Scientist: The target is a UbiC transcription regulator-associated domain-containing protein from Bacilli.

Target sequence: MAEKTVTTVHEFGLIKPDQYIQSQLKIDEQTDVWKVIRSRNISGEEVILDKDYFLQKHVEVLSKDICEGSIYEYIEGELGVSISYAQKEFVVEPCTEEDAKYLDLKGFDHVVVVKNYVFLEDTSLFQYTESRHRLDRFRFVDFARRKKRTEPRLCPFQVLEKRGYTQRQNLDLQEEK

Starting minibinder: MIFEEYYFEVDAEDEDLYEELKNELINDLVKELIELIIQTGKNYSLRVQEGLYKDGDTDKYGVRIELVEN

Predicted complex (target, then binder):
């Protein structure tokens, strides 16, 4: 069943990063960064706060209309920015005053925070996002490129044992310096 | 400090299976995060690293998920 989702753009603009964003994006205080703050209203309630930060040098033009749609599709599709991979961190944090300003918290005192770090093909860090969810409205769905199902052979990917390891080294090598 | 680790990989031609398994695992583990803070008062994070890589002549999607005490 599809729920009605309405996105509101509260802020967008070019900024100089504070110390927190400098740390997250591994940049200095002089680096220009696009900042976009949006909330998602699902079925009449403001339940998700999205905070997006990305390097200006790869995105010369940003507008409110673009922010009301899929910024990802704009960056990859229209701008041709080649995204290689992402790292995500999920954490439960106490609500902030900013959360209370933009969200219908309804007595919830924590949010699930999805921190997303997006890398380009040359392994440089391009984008940091926080998606802040009211606890009762968290559901993770990552987008996948659609393919017709053509009989995937399910080897039992019960490769996940209780502790989970089979091919750790290949993923780790992508991040070494 | 890493509390638990999870890893799996899937041939890249099976992208829908990869996403389904990944989404199910992440959702289950986030529920565990919420329970852990309620039960123990300690805060935990999930760190998720995923990528597309070559294994010989085969392309694979892989994901590593770490449950970490903060």
């Amino acid at each position: 069943m599809a729920e009605k989702t309405v996105t509101t753009v509260h802020e967008f603009g070019l900024i100089k990063p504070d110390q927190y964003i400098q740390s997250q994006l591994k940049i200095d205080e002089q680096t220009d960064v696009w900042k976009v703050i949006r909330s998602r209203n699902i079925s009449g309630e403001e339940v998700i706060l999205d905070k997006d930060y990305f390097l200006q040098k790869h995105v010369e033009v940003l507008s409110k209309d673009i922010c009301e749609g899929s910024i990802y599709e704009y960056i990859e599709g229209e701008l041709g920015v080649s995204i290689s991979y992402a790292q995500k961190e999920f954490v439960v944090e106490p609500c902030t005053e900013e959360d209370a300003k933009y969200l219908d918290l309804k007595g919830f005192d924590h949010v699930v925070v999805v921190k997303n770090y997006v890398f380009l093909e040359d392994t440089s860090l391009f984008q940091y996002t926080e998606s802040r969810h009211r606890l009762d409205r968290f559901r993770f769905v990552d987008f996948a490129r659609r393919k017709k199902r053509t009989e995937p052979r399910l080897c039992p990917f019960q490769v996940l044992e209780k502790r989970g390891y089979t091919q750790r080294q290949n993923l780790d090598l992508q991040e070494e310096k | 400090m890493i509390f638990e680790e999870y890893y799996f990989e899937v041939d890249a031609e099976d992208e829908d299976l990869y996403e389904e398994l990944k989404n199910e695992l992440i959702n289950d583990l986030v529920k565990e995060l919420i329970e852990l803070i309620i039960q123990t008062g300690k805060n935990y994070s999930l760190r998720v690293q995923e990528g597309l890589y070559k294994d010989g002549d085969t392309d694979k999607y892989g994901v590593r998920i770490e449950l970490v005490e903060n």

Colleague: Every structure and outcome here comes from computation, not from an assay.

Scientist: The first step substitutes L21->K and Y53->W in the binder, where neither residue steadily touches the target. Is it worth synthesizing for tighter binding?

Colleague: Likely yes: predicted binding improves, making this the incumbent. The binder repositions, with K21 against target L173, W53 against target L154 and I34 against target L135. The larger ring may cover more hydrophobic surface, though either substitution could be responsible.

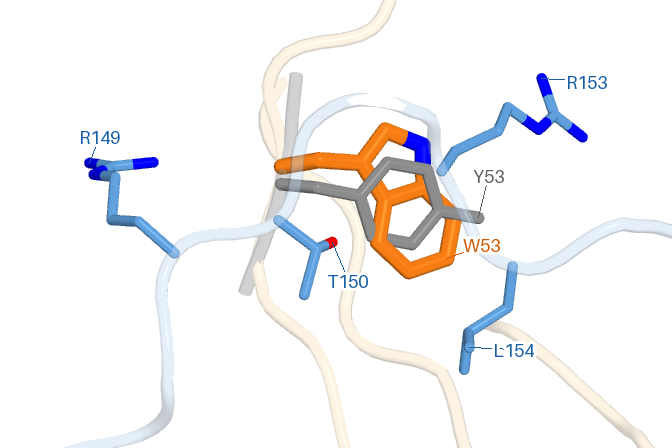
Y53->W near target R153 and L154, with the old side chain gray (overlaid on the new pose), the new one orange and target residues blue. These views use one predicted model apiece and draw its polar contacts as dashes; the text follows the consensus of the predictions, so the two can differ.

Scientist: Do E50->G and L52->I leave binding intact? E50 sits near the like-charged target D142, and L52 grazes target K147 through T150.

Colleague: No, predicted binding falls below the incumbent's. I52 meets target R149, but G50 has no steady partner and R47 leaves target E89. Glycine's flexibility may loosen the binder's second strand, outweighing any relief from repulsion.

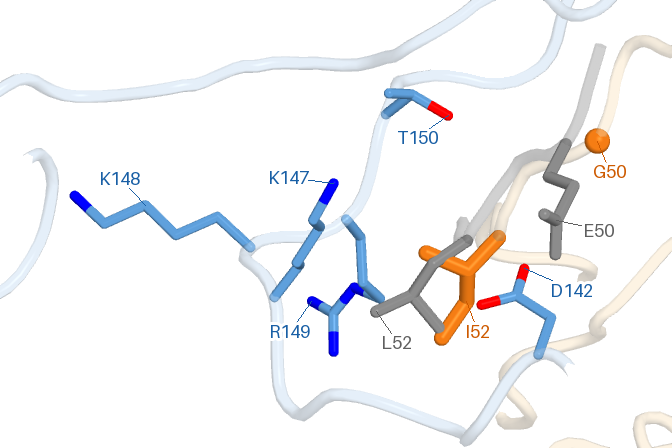
E50->G and L52->I with target D142 and K147 through T150.

Scientist: What happens with E5->P and Y7->F? In the first strand, E5 brushes target Q158 and L160, and Y7 brushes target N170.

Colleague: Predicted binding drops sharply. F7 reaches target L160, but P5 contacts nothing steadily, and N23 loses its hydrogen bond to the target D142 backbone. Proline lacks an amide hydrogen and may disrupt the strand.

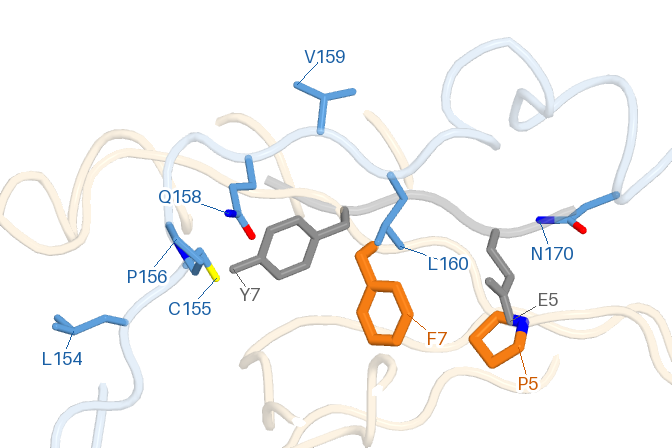
E5->P and Y7->F with target Q158, L160 and N170.

Scientist: Take L25->F and R64->K. L25 has no regular target partner, while R64 rests on target Q158. The consequence?

Colleague: Decline, as modelled. In a shifted pose, F25 only skims target Q167, K64 lies against target F157, and Y6 gains target Q167. These contacts don't explain the loss.

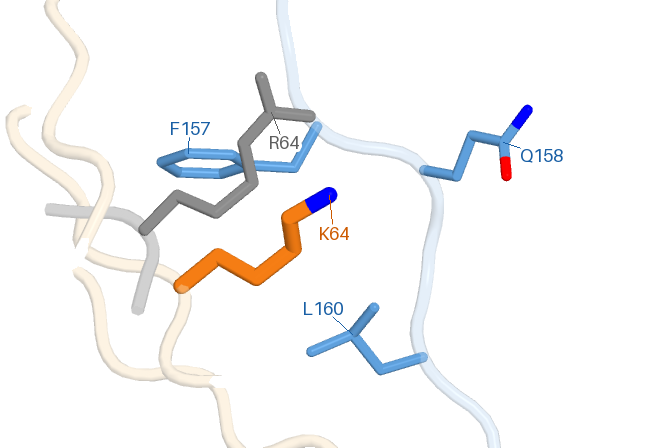
R64->K with target F157, Q158 and L160.

Scientist: E9 makes no steady target contact, and L52 lightly touches target K147 through T150. Is E9->L with L52->F worth making?

Colleague: No, it is predicted to bind worse. L9 finds no partner. F52 settles against target K148 and P152, but K21 loses target L173 and L33 loses target V91, which may cost more than the ring adds.

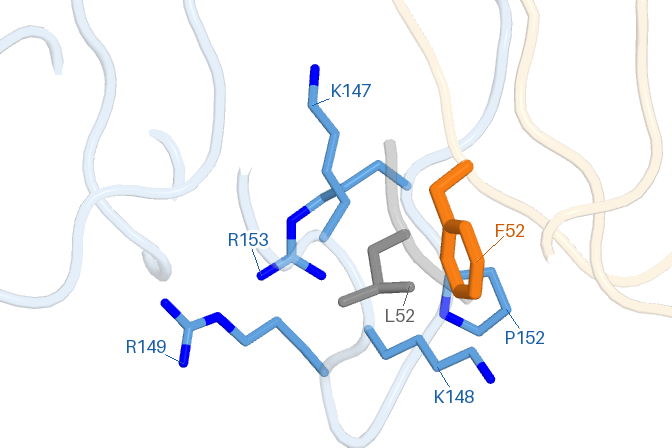
L52->F with target K147, K148 and P152.

Scientist: Does binding survive Y7->F with G51->Y? Y7 grazes target N170, and G51 holds no lasting contact.

Colleague: Yes, and the prediction improves, so this becomes the incumbent. F7 lies against target P152 and L154, and Y51 against target K148, T150 and P152. Q49 also hydrogen-bonds to the target A86 backbone. Aromatic rings suit proline's nonpolar face, and tyrosine may steady the strand. Y7->F also appeared in the sharp drop, so its companion evidently matters.

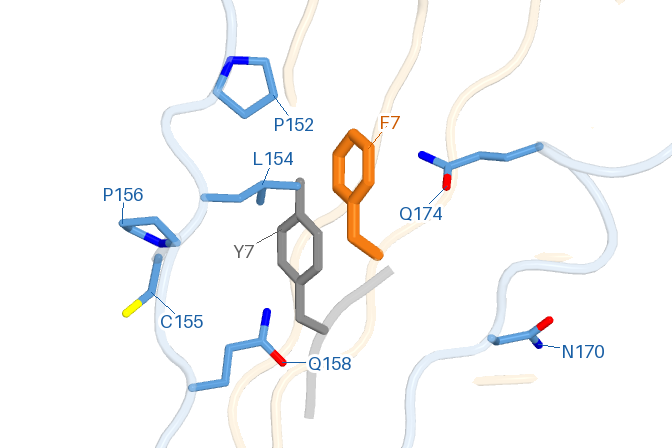
Y7->F with target P152, L154 and N170.

Scientist: What becomes of binding with V10->N and R64->K? V10 has no stable target contact, and R64 now skims target R153.

Colleague: It is expected to go down. N10 stays unengaged and K64 brushes target F157. E15 gains a salt bridge to target K147, but F7 and Y51 both leave target P152, a plausible cost. Both R64->K variants decline, though neither isolates it.

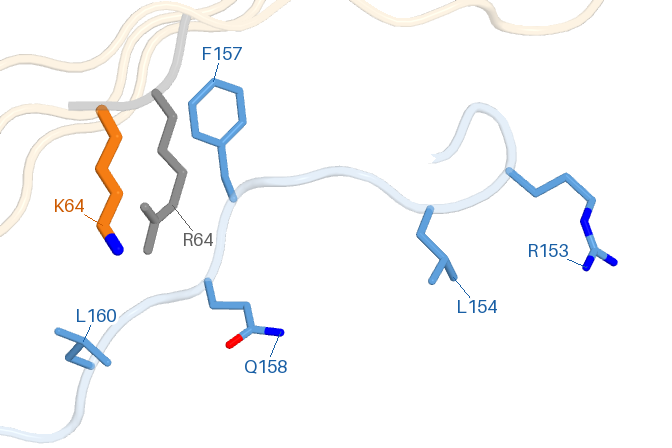
R64->K with target R153, L154 and F157.

Scientist: A verdict on K22->H and V48->T? K22 grazes target F140 and D142. V48 pairs its backbone with target K88 and leans on target F90.

Colleague: Decline, in the prediction. T48 keeps both interactions and H22 meets target F140, but F7 loses target P152, and Y18 and E19 lose target K147. A polar hydroxyl may also suit the phenylalanine less than valine's methyl does.

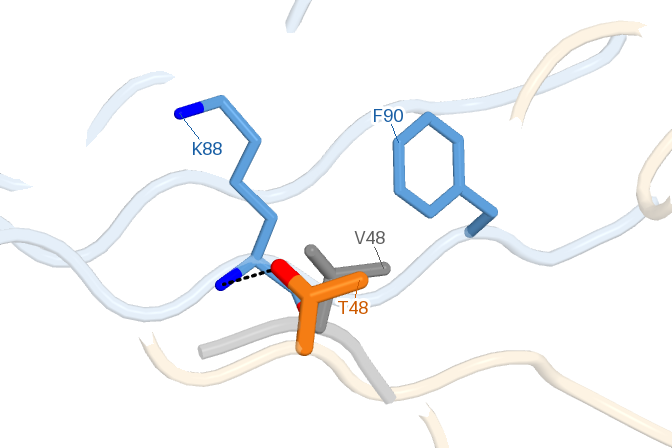
V48->T with target K88 and F90, the old binder overlaid on the new pose.

Scientist: On the helix, I37 contacts target V92, while I38 has no steady partner. Would I37->V with I38->L merit synthesis?

Colleague: Probably: computed binding rises, and this is the new incumbent. V37 still reaches target V92, and L38 adds target H110. Leucine's different branching and helix preference may help extend the packing, though the pair isn't separated.

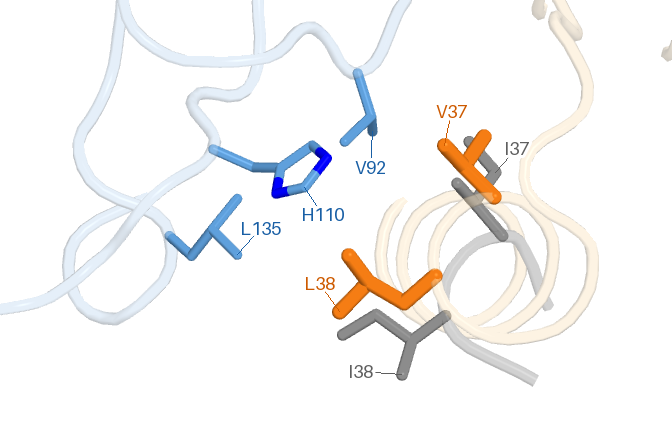
I37->V and I38->L with target V92, H110 and L135.

Scientist: Do E5->V and V30->K preserve binding? E5 now lies against target L154 and C155, hydrogen-bonding to the latter's backbone. V30 nestles among target F90, V112 and F138.

Colleague: No, predicted binding is far weaker. V5 only brushes target L160, and K30 keeps target F90 and F138 but loses V112. Placing a charge in that hydrophobic patch is a likely penalty, though E5's lost contacts could contribute.

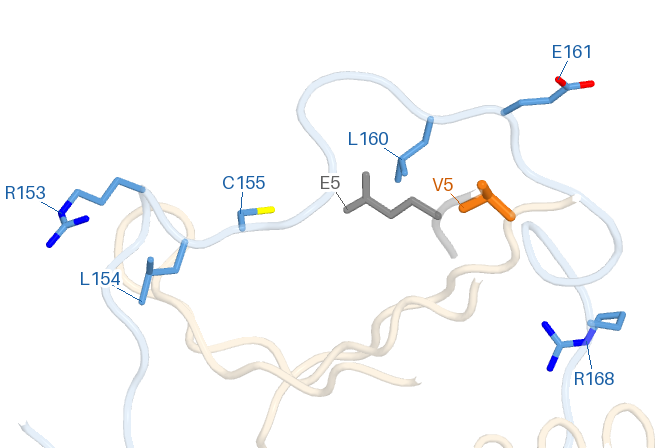
E5->V with target L154, C155 and L160.

Scientist: What about E4->T and E24->D, where neither original residue steadily meets the target?

Colleague: Predicted binding stays put, and so does the incumbent. T4 reaches target Q167 and D24 remains unengaged. Scattered gains, including D28 against target R163, may offset Q49 losing its bond to target A86.

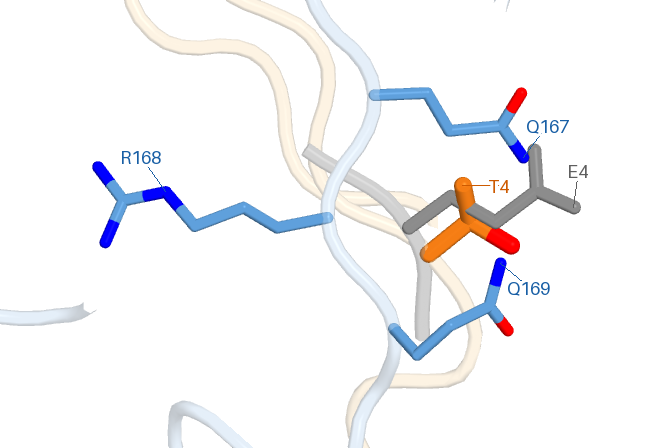
E4->T with target Q167, R168 and Q169.

Scientist: Y18 rests on target K147, and I34 on target V112 and L135. How would you sum up Y18->W with I34->V?

Colleague: A predicted decline. W18 loses steady contact, while V34 keeps target L135 and trades V112 for V92. The bulkier ring may fit poorly, or the shorter valine may underfill the hydrophobic patch.

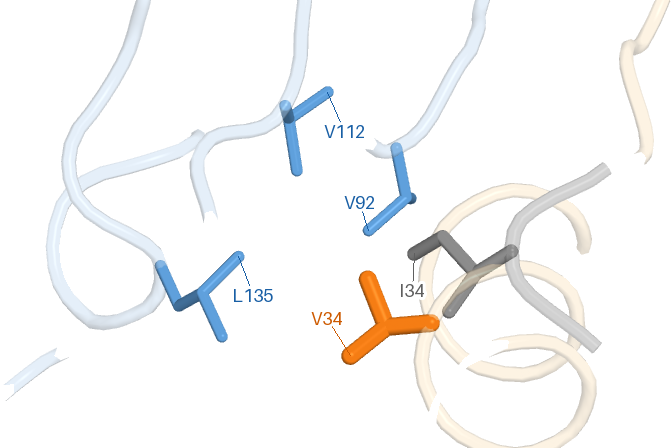
I34->V with target V92, V112 and L135.

Scientist: Is V48->W with W53->A worth making? V48 pairs with target K88 and touches target F90, while W53 covers target E151 and P152.

Colleague: No, it is expected to bind worse. W48 keeps the pairing and adds target F140, but A53 has no steady contact, and R47 loses its salt bridge to target E89. The added ring apparently cannot make up for those losses.

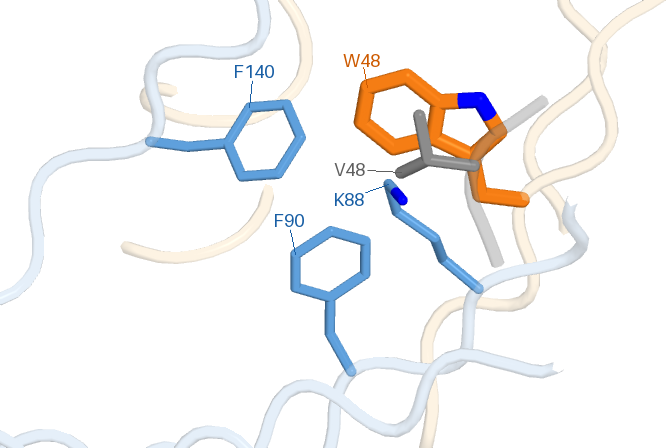
V48->W with target K88, F90 and F140.

Scientist: Do F3->L and E5->Q leave binding intact? Both originals touch target C155, and E5 also meets target L154.

Colleague: Yes, essentially untouched in the prediction, so the incumbent stays. L3 disengages and Q5 only skims target T166 and R168. Those first-strand contacts therefore seem dispensable, which points toward V30->K in the earlier drop.

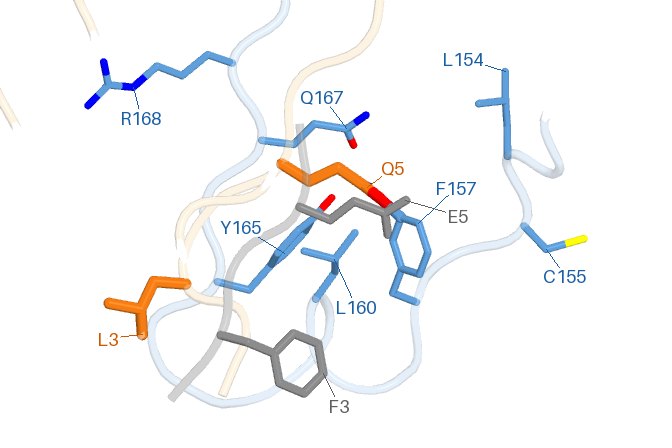
F3->L and E5->Q with target L154, C155 and R168.

Scientist: What follows from Y6->V and E50->R? Y6 lies against target Y165 and Q167. E50 sits near target D142, touches target K147 and pairs its backbone with target K148.

Colleague: Modelled binding goes down. Neither new residue holds a steady contact, and Q49's bond to target A86 disappears. Arginine might suit the aspartate, but the target's lysine-rich loop may repel it, breaking the pairing.

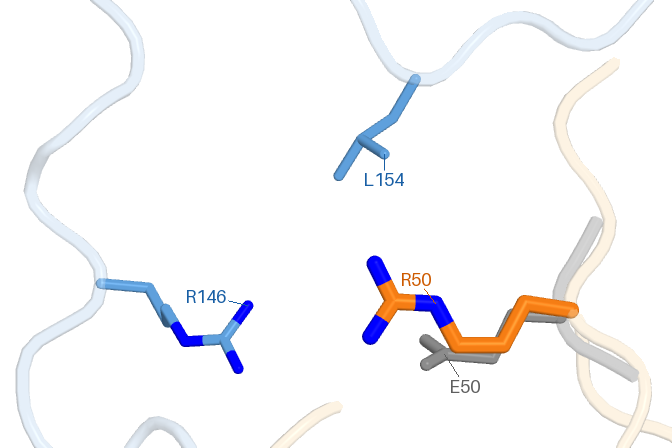
E50->R with target R146 and L154, the old binder overlaid on the new pose.

Scientist: Y18 touches target K147. R64 meets target L154 and hydrogen-bonds to the target R153 backbone. What effect do Y18->F and R64->L have?

Colleague: None to speak of, as computed, so neither is kept. F18 still meets target K147, while L64 only grazes target L154. Both the tyrosine hydroxyl and arginine's hydrogen bond appear optional.

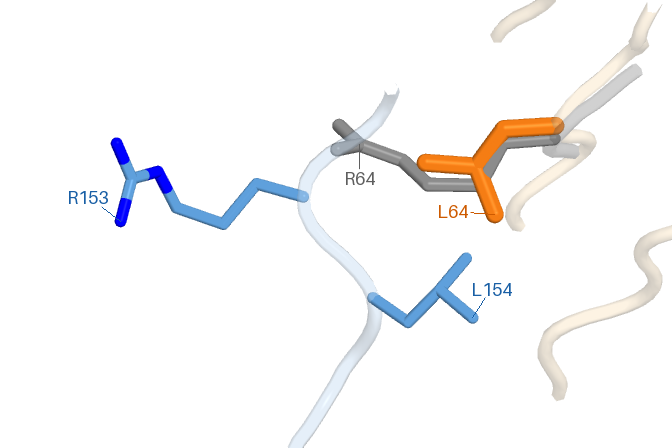
R64->L with target R153 and L154.

Scientist: Should I synthesize E5->D with Y6->I? E5 engages target L154 and C155, and Y6 engages target Y165 and Q167.

Colleague: Probably not; predicted binding looks unchanged. D5 brushes target Q158 and I6 moves onto target R168. Losing Y6's original contacts seems tolerable, which casts suspicion on E50->R in the earlier decline.

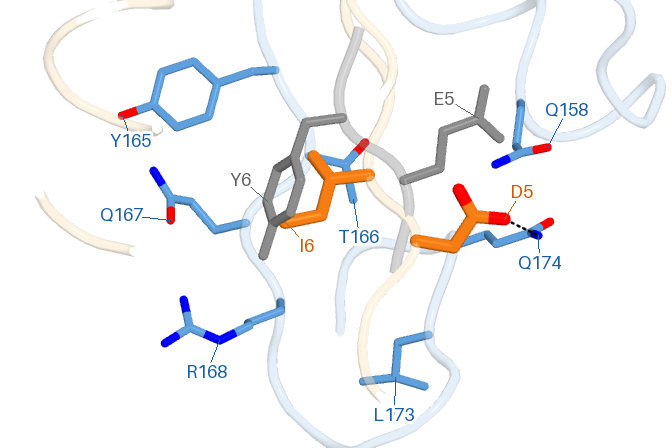
E5->D and Y6->I with target Q158, Y165, Q167 and R168.

Scientist: Which design is best overall?

Colleague: The incumbent carrying Y7->F, L21->K, I37->V, I38->L, G51->Y and Y53->W. It is predicted to bind far better than the start, with a confidently modelled interface.

Final sequence: MIFEEYFFEVDAEDEDLYEEKKNELINDLVKELIELVLQTGKNYSLRVQEYLWKDGDTDKYGVRIELVEN

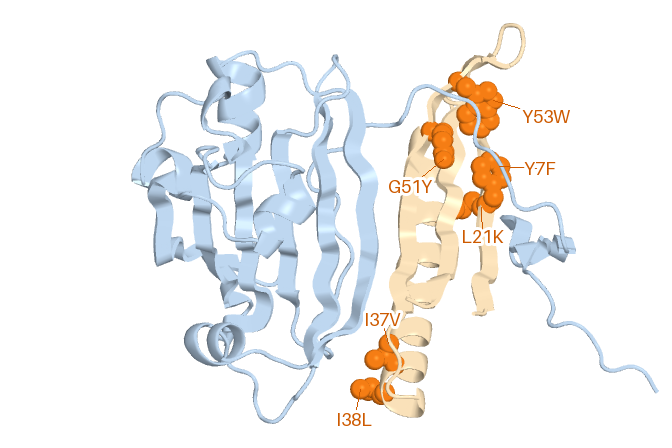
The final complex, with the target pale blue, the binder pale orange and the substituted side chains as orange spheres.

Scientist: What does this target want from a binder?

Colleague: The predictions favor hydrophobic helix residues at binder positions 26, 30, 33, 34, 37 and 38, covering the target surface around F90, V92, H110, V112, L135, F138 and F140. Alongside, N27 bonds to the target F140 backbone and K22 bridges to target D142.

They also favor an intact second strand. Binder L46 and V48 pair with target F90 and K88, R47 bridges to target E89, and E50 and L52 pair with the target loop at K148 and T150. Aromatics at binder 7, 51 and 53 gather around target P152, and tyrosine or phenylalanine at 18 meets target K147.

Binder positions 3 to 6 tolerate several replacements, though proline at 5 is suspect. Also best avoided are lysine at 30, glycine or arginine at 50, threonine at 48 and alanine at 53. Every substitution came with a companion, so these individual preferences remain inferences.